Side-chain replacements in a minibinder against a rhodanese domain-containing protein

The target is a rhodanese domain-containing protein from Mucoromycotina, possibly just one domain of it.

Target sequence: MSSFTAPLVHDTEIIQLLKNKTKVPKKDYVIIDVRDHDFAGGNIPGAVNVPSRYFLEDVQKLIEDYKDVPQVYFHCALSQARGPKAARIYKESRHLQGIKSDQQVSVLQGGFEQWYLKHRNDPSLIENHDPDALKGLLFEHGIEE

Starting binder sequence: MRRDESERRRRRRELERIKRKLLEILRAFEEELRAMRRGGGSKRAVKMVSIIIHMIFKLLGFIDALMDD

Predicted starting complex, target first:
């Protein structure tokens, strides 16, 4: 196991942050959504879209912008490939730059697809919601709407 | 250097070419979806195009996995 592999966390951890009025996005936590062409239809509130195909060009800016943020969460559509890879690159780049930090870097288990399937009917948990763009995801999982 | 490494590079380039073609098709369906929403396309048509778009996302994911071994 690579020392730069980010652990998986459950949606409940992020929901607690979203509902806690004392936690400020981009100061106390940040959610980095690395979806590319599959970003349409909605996102986790406050998430920053950093498309995975350009992540290497953008990673340095993320490290600088969020250096003082104690909790960083990565995800993609499923959190099986793009999300874990982005989190690993982010951690490895910090290490190579000699950055010593207690910043916790983790990956949202299940990605946006599981988040949407579970939370699509709670408007406080979906930003920029476009249900038409997500009908295919529902169809894949046998959900009629 | 190695023959297997050279063949892996060739396969990756071919898969990237296929991926670019799929992205062109995806953009065409995305434009069609937008046109249906502007022109009041039927709910059935919107649903069918949305399903097509989602399946293209899945195909792109498989291609990415093949490129990464």
């Amino acid at each position: 196991m690579s020392s730069f592999t980010a652990p998986l966390v459950h949606d409940t951890e992020i929901i607690q942050l979203l509902k806690n009025k004392t936690k400020v996005p981009k100061k106390d936590y940040v959610i980095i959504d690395v979806r590319d062409h599959d970003f349409a239809g909605g996102n986790i509130p406050g998430a920053v879209n950093v498309p995975s195909r350009y992540f290497l060009e953008d990673v340095q800016k993320l490290i600088e912008d969020y250096k003082d943020v104690p909790q960083v969460y990565f995800h993609c559509a499923l959190s099986q490939a793009r999300g874990p890879k982005a989190a690993r690159i982010y951690k490895e780049s910090r290490h190579l730059q000699g950055i010593k930090s207690d910043q916790q870097v983790s990956v949202l288990q299940g990605g946006f697809e599981q988040w949407y399937l579970k939370h699509r009917n709670d408007p406080s948990l979906i930003e920029n919601h476009d249900p038409d763009a997500l009908k295919g995801l529902l169809f894949e999982h046998g959900i009629e709407e | 250097m190695r023959r297997d490494e050279s063949e892996r590079r060739r396969r990756r380039r071919e898969l990237e070419r296929i991926k670019r073609k799929l992205l062109e098709i995806l953009r065409a369906f995305e434009e069609e979806l937008r046109a249906m929403r502007r022109g009041g396309g039927s709910k059935r048509a919107v649903k069918m195009v949305s399903i097509i778009i989602h399946m293209i996302f899945k195909l792109l994911g498989f291609i990415d996995a093949l490129m990464d071994d």

Every structure and binding change here was computed by a model that judges predicted interfaces, and none was measured.

The first round tried K58R in the binder's second helix, where the lysine formed salt bridges with target E113 and E140. The replacement was predicted to stabilize the complex, and the variant became the incumbent. R58 kept the same partners, so the gain probably came from arginine's broad guanidinium group, which offers more ways to hydrogen-bond with carboxylates.

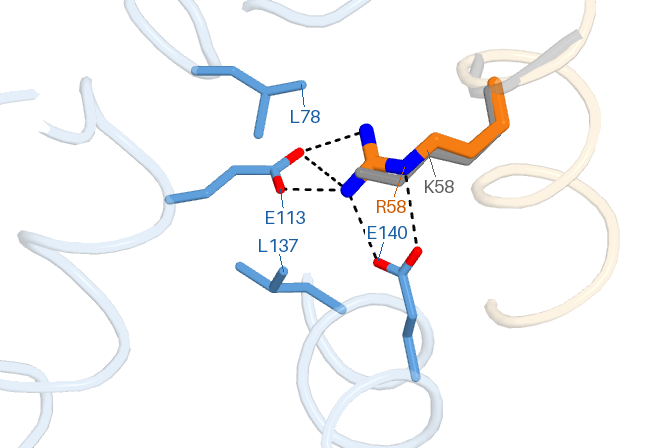
K58R near target L78, E113, L137 and E140, with the old side chain gray, the new one orange and target residues blue. These views use one predicted model apiece and draw its polar contacts as dashes; some don't hold up in repeat predictions, and the text doesn't count them.

Round two made E30D in the first helix, at a glutamate that only grazed target H37. The modelled interaction was essentially unchanged, so E30 stayed. The shorter aspartate had no consistent target contact, suggesting that the original touch contributed little.

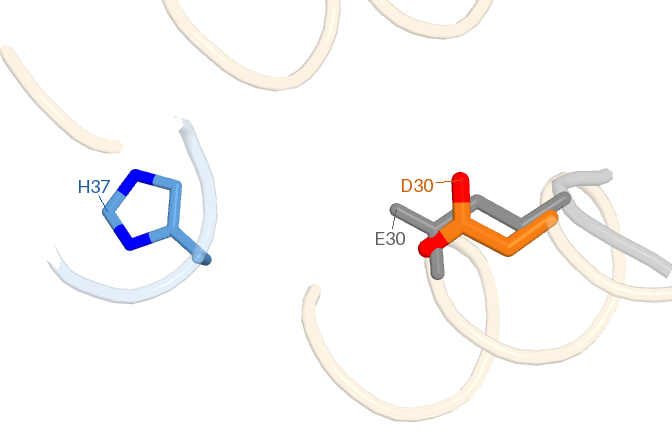
E30D beside target H37.

Next came I51Y, at a second-helix isoleucine resting against target F139. The modelled interaction got weaker, and I51 was retained. Tyrosine reached target G136 and E140 as well as F139, so touching more of the target did not help. Its bulky, polar-tipped ring may have fitted this patch less well than a compact hydrocarbon.

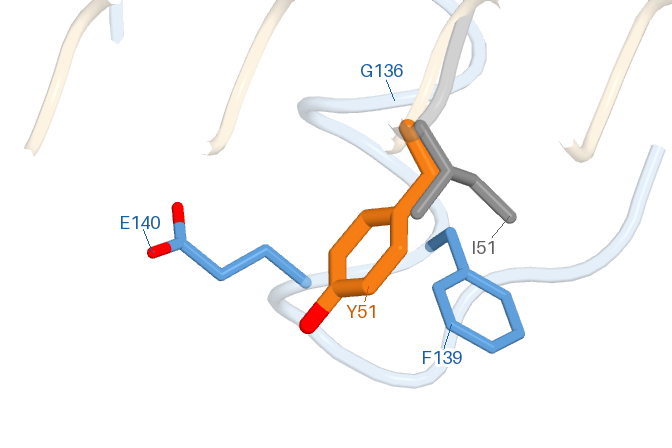
I51Y with target G136, F139 and E140.

Round four combined L23F and R58E. In the first helix, L23 packed against target H37, while R58 paired with target E113 and E140. The combination was predicted to destabilize the complex greatly and was dropped. The model could not place this binder reliably. Repulsion between E58 and the target glutamates is a plausible cause, though the larger ring at 23 may also have hurt.

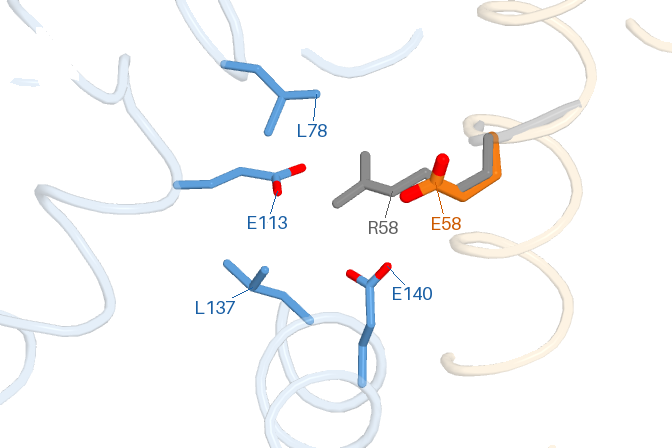
R58E, with the variant superimposed on the earlier design's pose, near target L78, E113, L137 and E140.

Round five brought F57H and L60I to the second helix. F57 lay against target H37 and D38, and L60 against H37. With these, the modelled interaction got stronger, and both entered the incumbent. The new residues had the same neighbours as the old, so the contacts do not explain the gain. A smaller, more polar ring may suit the surface around D38, but the differently branched isoleucine could equally have been responsible.

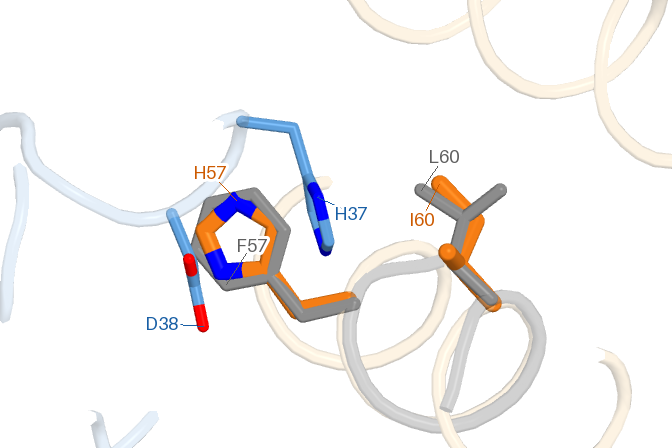
F57H and L60I with target H37 and D38.

In round six, L23N replaced a leucine that leaned on target H37. It was predicted to destabilize the complex, and the leucine remained. Asparagine hardly reached the histidine, which suggests that nonpolar packing against that ring was worth keeping.

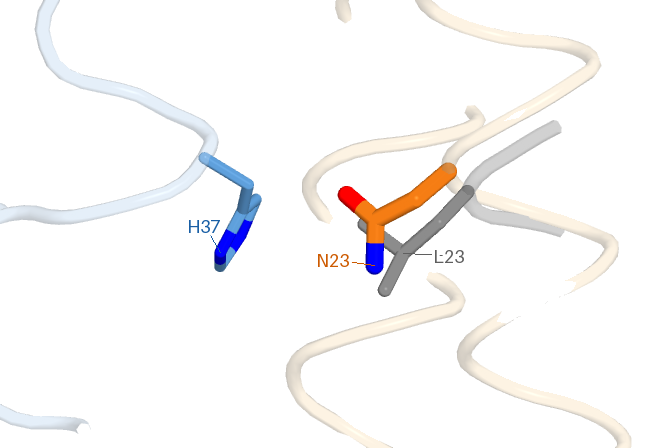
L23N beside target H37.

Round seven paired V46A with I51S, both in the second helix, where V46 packed against target D132 and I51 against target F139. The modelled interaction got much weaker, leaving the incumbent in place. No trustworthy bound arrangement emerged. Both replacements removed hydrophobic bulk facing a target helix, a likely cause, although their shares cannot be separated.

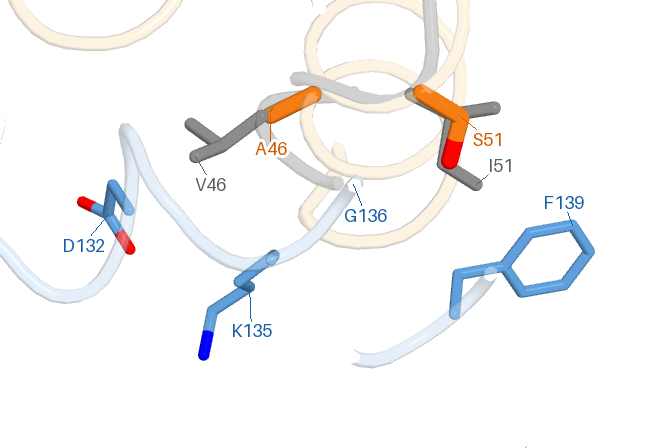
I51S and V46A with target D132, K135, G136 and F139.

Round eight tested K47R and R58S. On the second helix, K47 lay along target K135 and formed a salt bridge with target E144, while R58 bridged to target E113 and E140. A large destabilization of the complex was predicted, and neither replacement was kept. The binder's placement was too uncertain to read contacts from. Serine lacks arginine's reach and charge, making it the likelier culprit, but K47R was not tested alone.

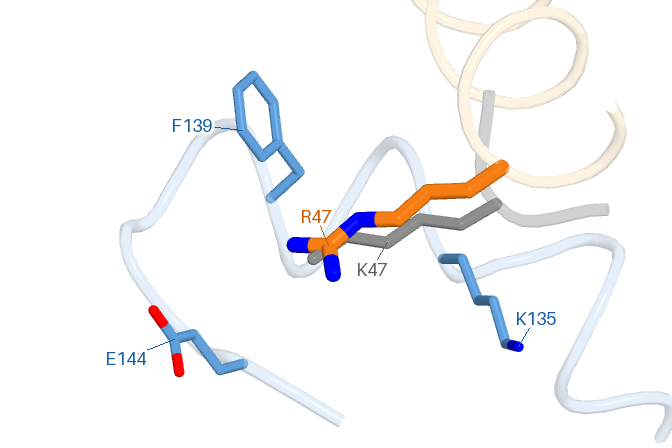
K47R with target K135, F139 and E144.

The replacements in round nine were R37K and S50A. The binder's R37, in the first helix, then had a salt bridge with target D130, and S50, in the second, hydrogen-bonded to the backbone of target D132. Together they were predicted to stabilize the complex, giving a new incumbent. K37 paired with both D130 and D132 and also packed against D132, whereas A50 only brushed target D132, K135 and G136. The lysine may have fitted the aspartates better, or alanine's preference for helices may have helped. Either way, the serine's hydrogen bond appeared dispensable.

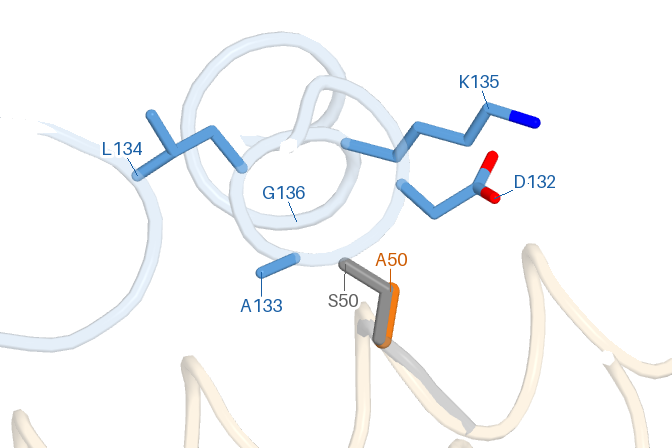
S50A with target D132, A133, L134, K135 and G136.

Round ten introduced R12N, L33F and V46I. In the first helix, R12 had no lasting target contact and L33 just reached target A133, while V46 sat against target D132. The modelled interaction got stronger, and all three were carried forward. F33 packed against D132 and A133, I46 stayed on D132, and the binder's K47 regained its packing against target K135. N12 remained off the interface. Fuller packing around D132 could explain the result, but no single replacement can be credited.

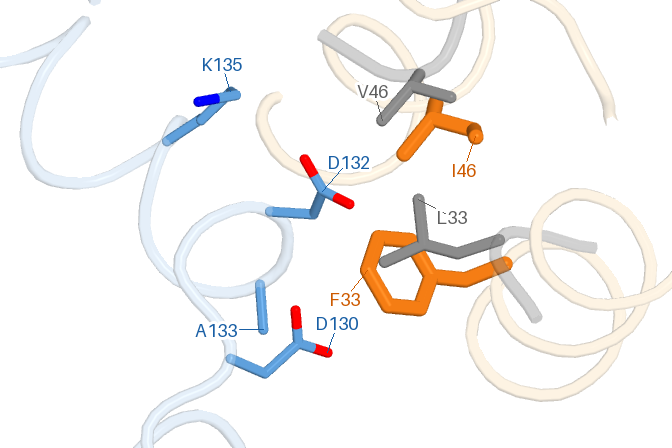
L33F and V46I with target D130, D132, A133 and K135.

Round eleven tried G61Q, at a second-helix glycine with no regular partner on the target. This left the predicted stability of the complex about where it was, and the incumbent stood. Glutamine skimmed target D38, A77, L78, R82 and E113, apparently too lightly to matter.

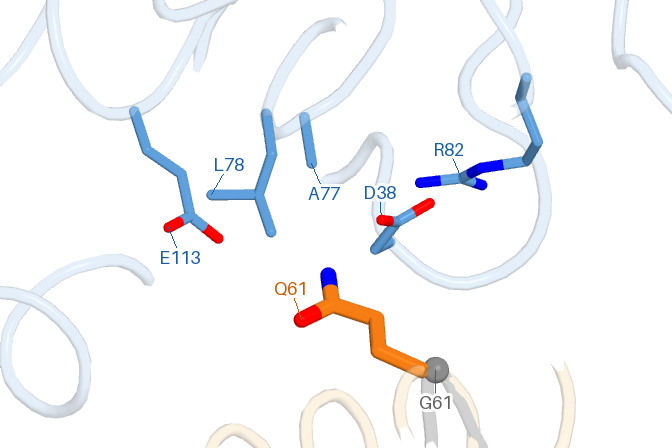
G61Q with target D38, A77, L78, R82 and E113.

In round twelve, A28G altered the first helix and D69Q the binder's C-terminal residue, neither of which was engaged with the target. The modelled interaction held roughly steady, and the pair was not adopted. The new residues also stayed clear of the target, which probably explains the indifference.

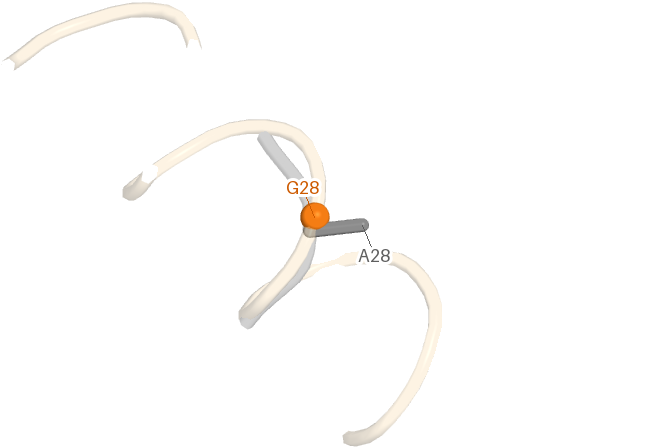
A28G, with no target residue near enough to draw.

Round thirteen made F33L and K37Q. F33 packed against target D132 and A133, and K37 lay against D132 while forming salt bridges with it and target D130. Little changed in the modelled interaction, so F33 and K37 stayed. L33 packed against A133 alone, and Q37 hydrogen-bonded to both aspartates. Neutral hydrogen bonds seemed able to stand in for the salt bridges here, and the aromatic ring at 33 did not look essential, although opposing effects could have cancelled.

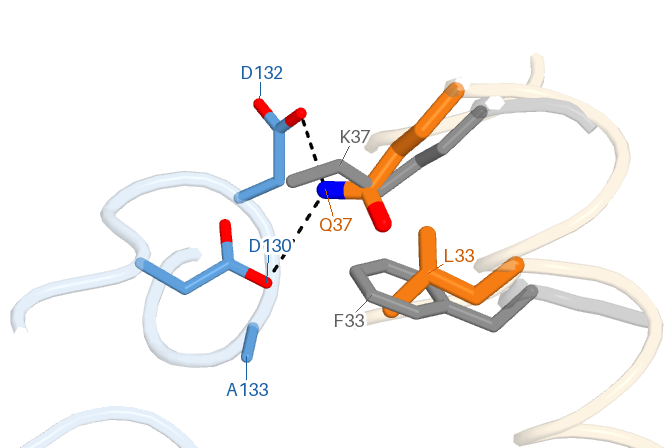
K37Q and F33L with target D130, D132 and A133.

For round fourteen, the replacements were H57Q and I60L. H57 rested on target H37 and D38, and I60 on H37. These were predicted to destabilize the complex and were discarded. Both positions kept their packing partners, and Q57 even added a hydrogen bond to the backbone of H37, so the contacts do not account for the loss. Histidine's flat ring or isoleucine's shape may have fitted better, but as in round five, the two positions changed together.

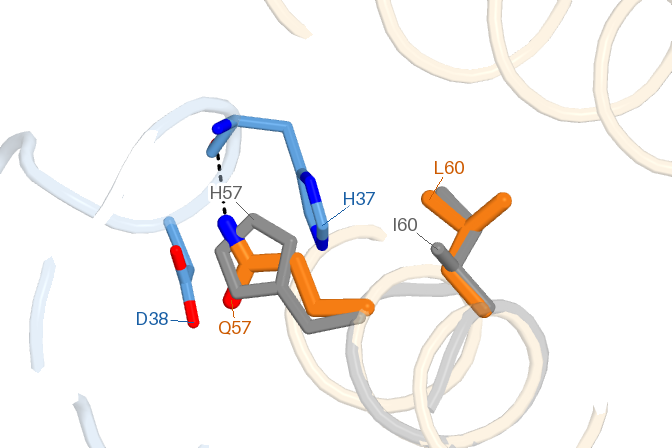
H57Q and I60L with target H37 and D38.

Round fifteen combined E5P near the binder's N-terminus, G41A in the loop between its helices, and G61Q. None of the old residues made a persistent target contact. The complex was predicted to be about as stable as before, and the incumbent was unchanged. P5 and A41 stayed away from the target, while Q61 this time packed against target L78. As in round eleven, giving position 61 a side chain brought no evident benefit.

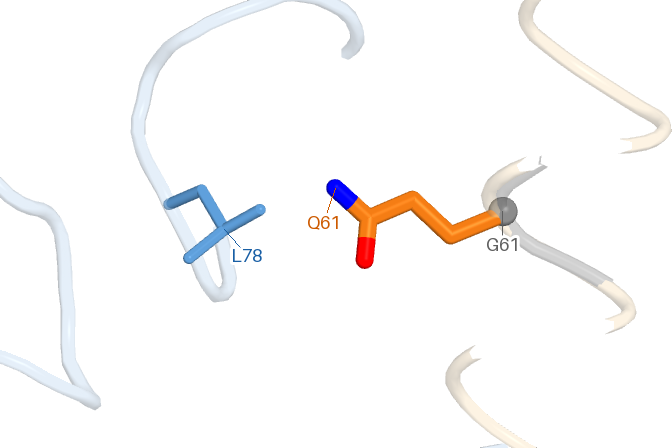
G61Q beside target L78.

Round sixteen tried I46H, I51W and I60N, replacing isoleucines that packed against target D132, F139 and H37, respectively. The modelled interaction got far weaker, and the isoleucines were retained. The model found no dependable way to seat the binder. Positions 46 and 60 became polar and 51 much bulkier, and any of these could have spoiled the fit. Trouble from tryptophan would agree with the earlier tyrosine result.

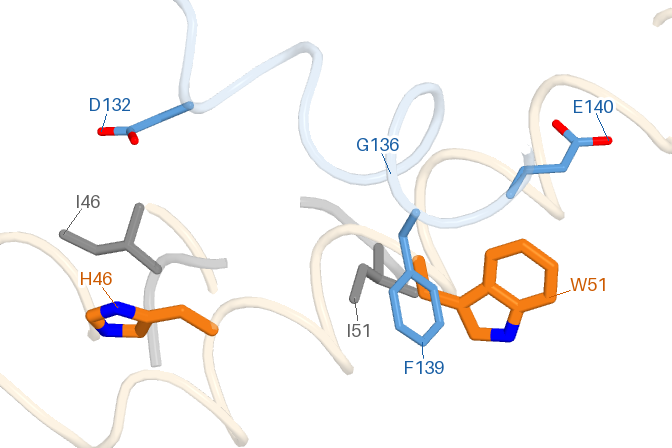
I51W and I46H with target D132, G136, F139 and E140.

In round seventeen, R58T replaced the arginine paired with target E113 and E140. The prediction was a destabilized complex, so R58 stayed. Threonine, short and uncharged, held no stable contact with the target. This single replacement supported the inference from rounds four and eight that position 58 needs a long, positive side chain.

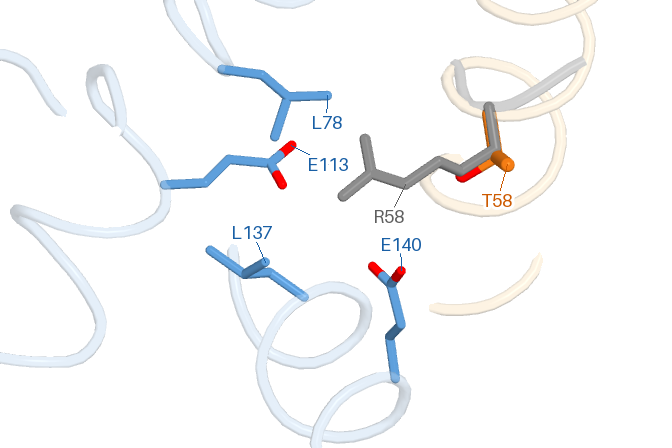
R58T with target L78, E113, L137 and E140.

The best design overall was the incumbent from round ten, carrying R12N, L33F, R37K, V46I, S50A, F57H, K58R and L60I. Its modelled interaction was much stronger than the starting binder's, and its interface was predicted with confidence.

Final binder sequence: MRRDESERRRRNRELERIKRKLLEILRAFEEEFRAMKRGGGSKRAIKMVAIIIHMIHRLIGFIDALMDD

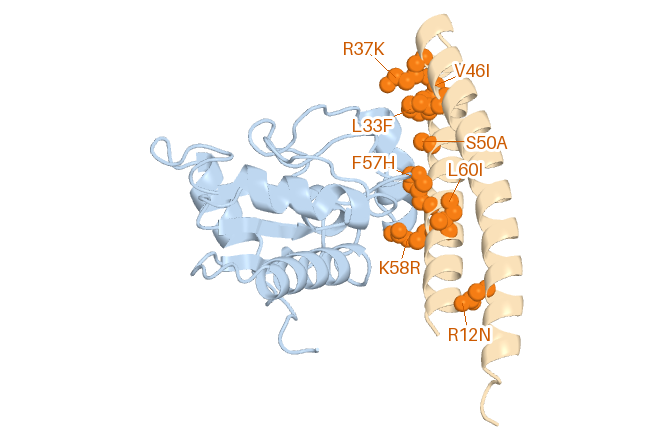
The whole final complex, with the target pale blue, the binder pale orange and side chains that differ from the start as orange spheres.

For this target, the predictions favor a long, positive side chain at binder position 58, facing target E113 and E140, with arginine ahead of lysine. They favor a medium hydrophobic residue such as isoleucine at 51, against target F139. Around target H37 and D38, they favor leucine at 23 and the combination of H57 and I60, with the binder's untested L26 also packing on H37.

Near target D130, D132 and A133, the favored design used a hydrogen-bond donor at binder position 37, hydrophobic residues at 33 and 46, and a small alanine at 50. Lysine and phenylalanine at 37 and 33 did about as well as glutamine and leucine. The binder's K47 reached target K135 and E144, and its H54 packed against target G136, L137 and E140 while hydrogen-bonding to E140, though neither was varied on its own.

The predictions argue against short or acidic residues at 58, large aromatics at 51, and trading the hydrophobic contacts for small or polar side chains, with much of that evidence coming from combined replacements. Extra contacts at 61 and changes away from the interface offered little predicted gain in themselves.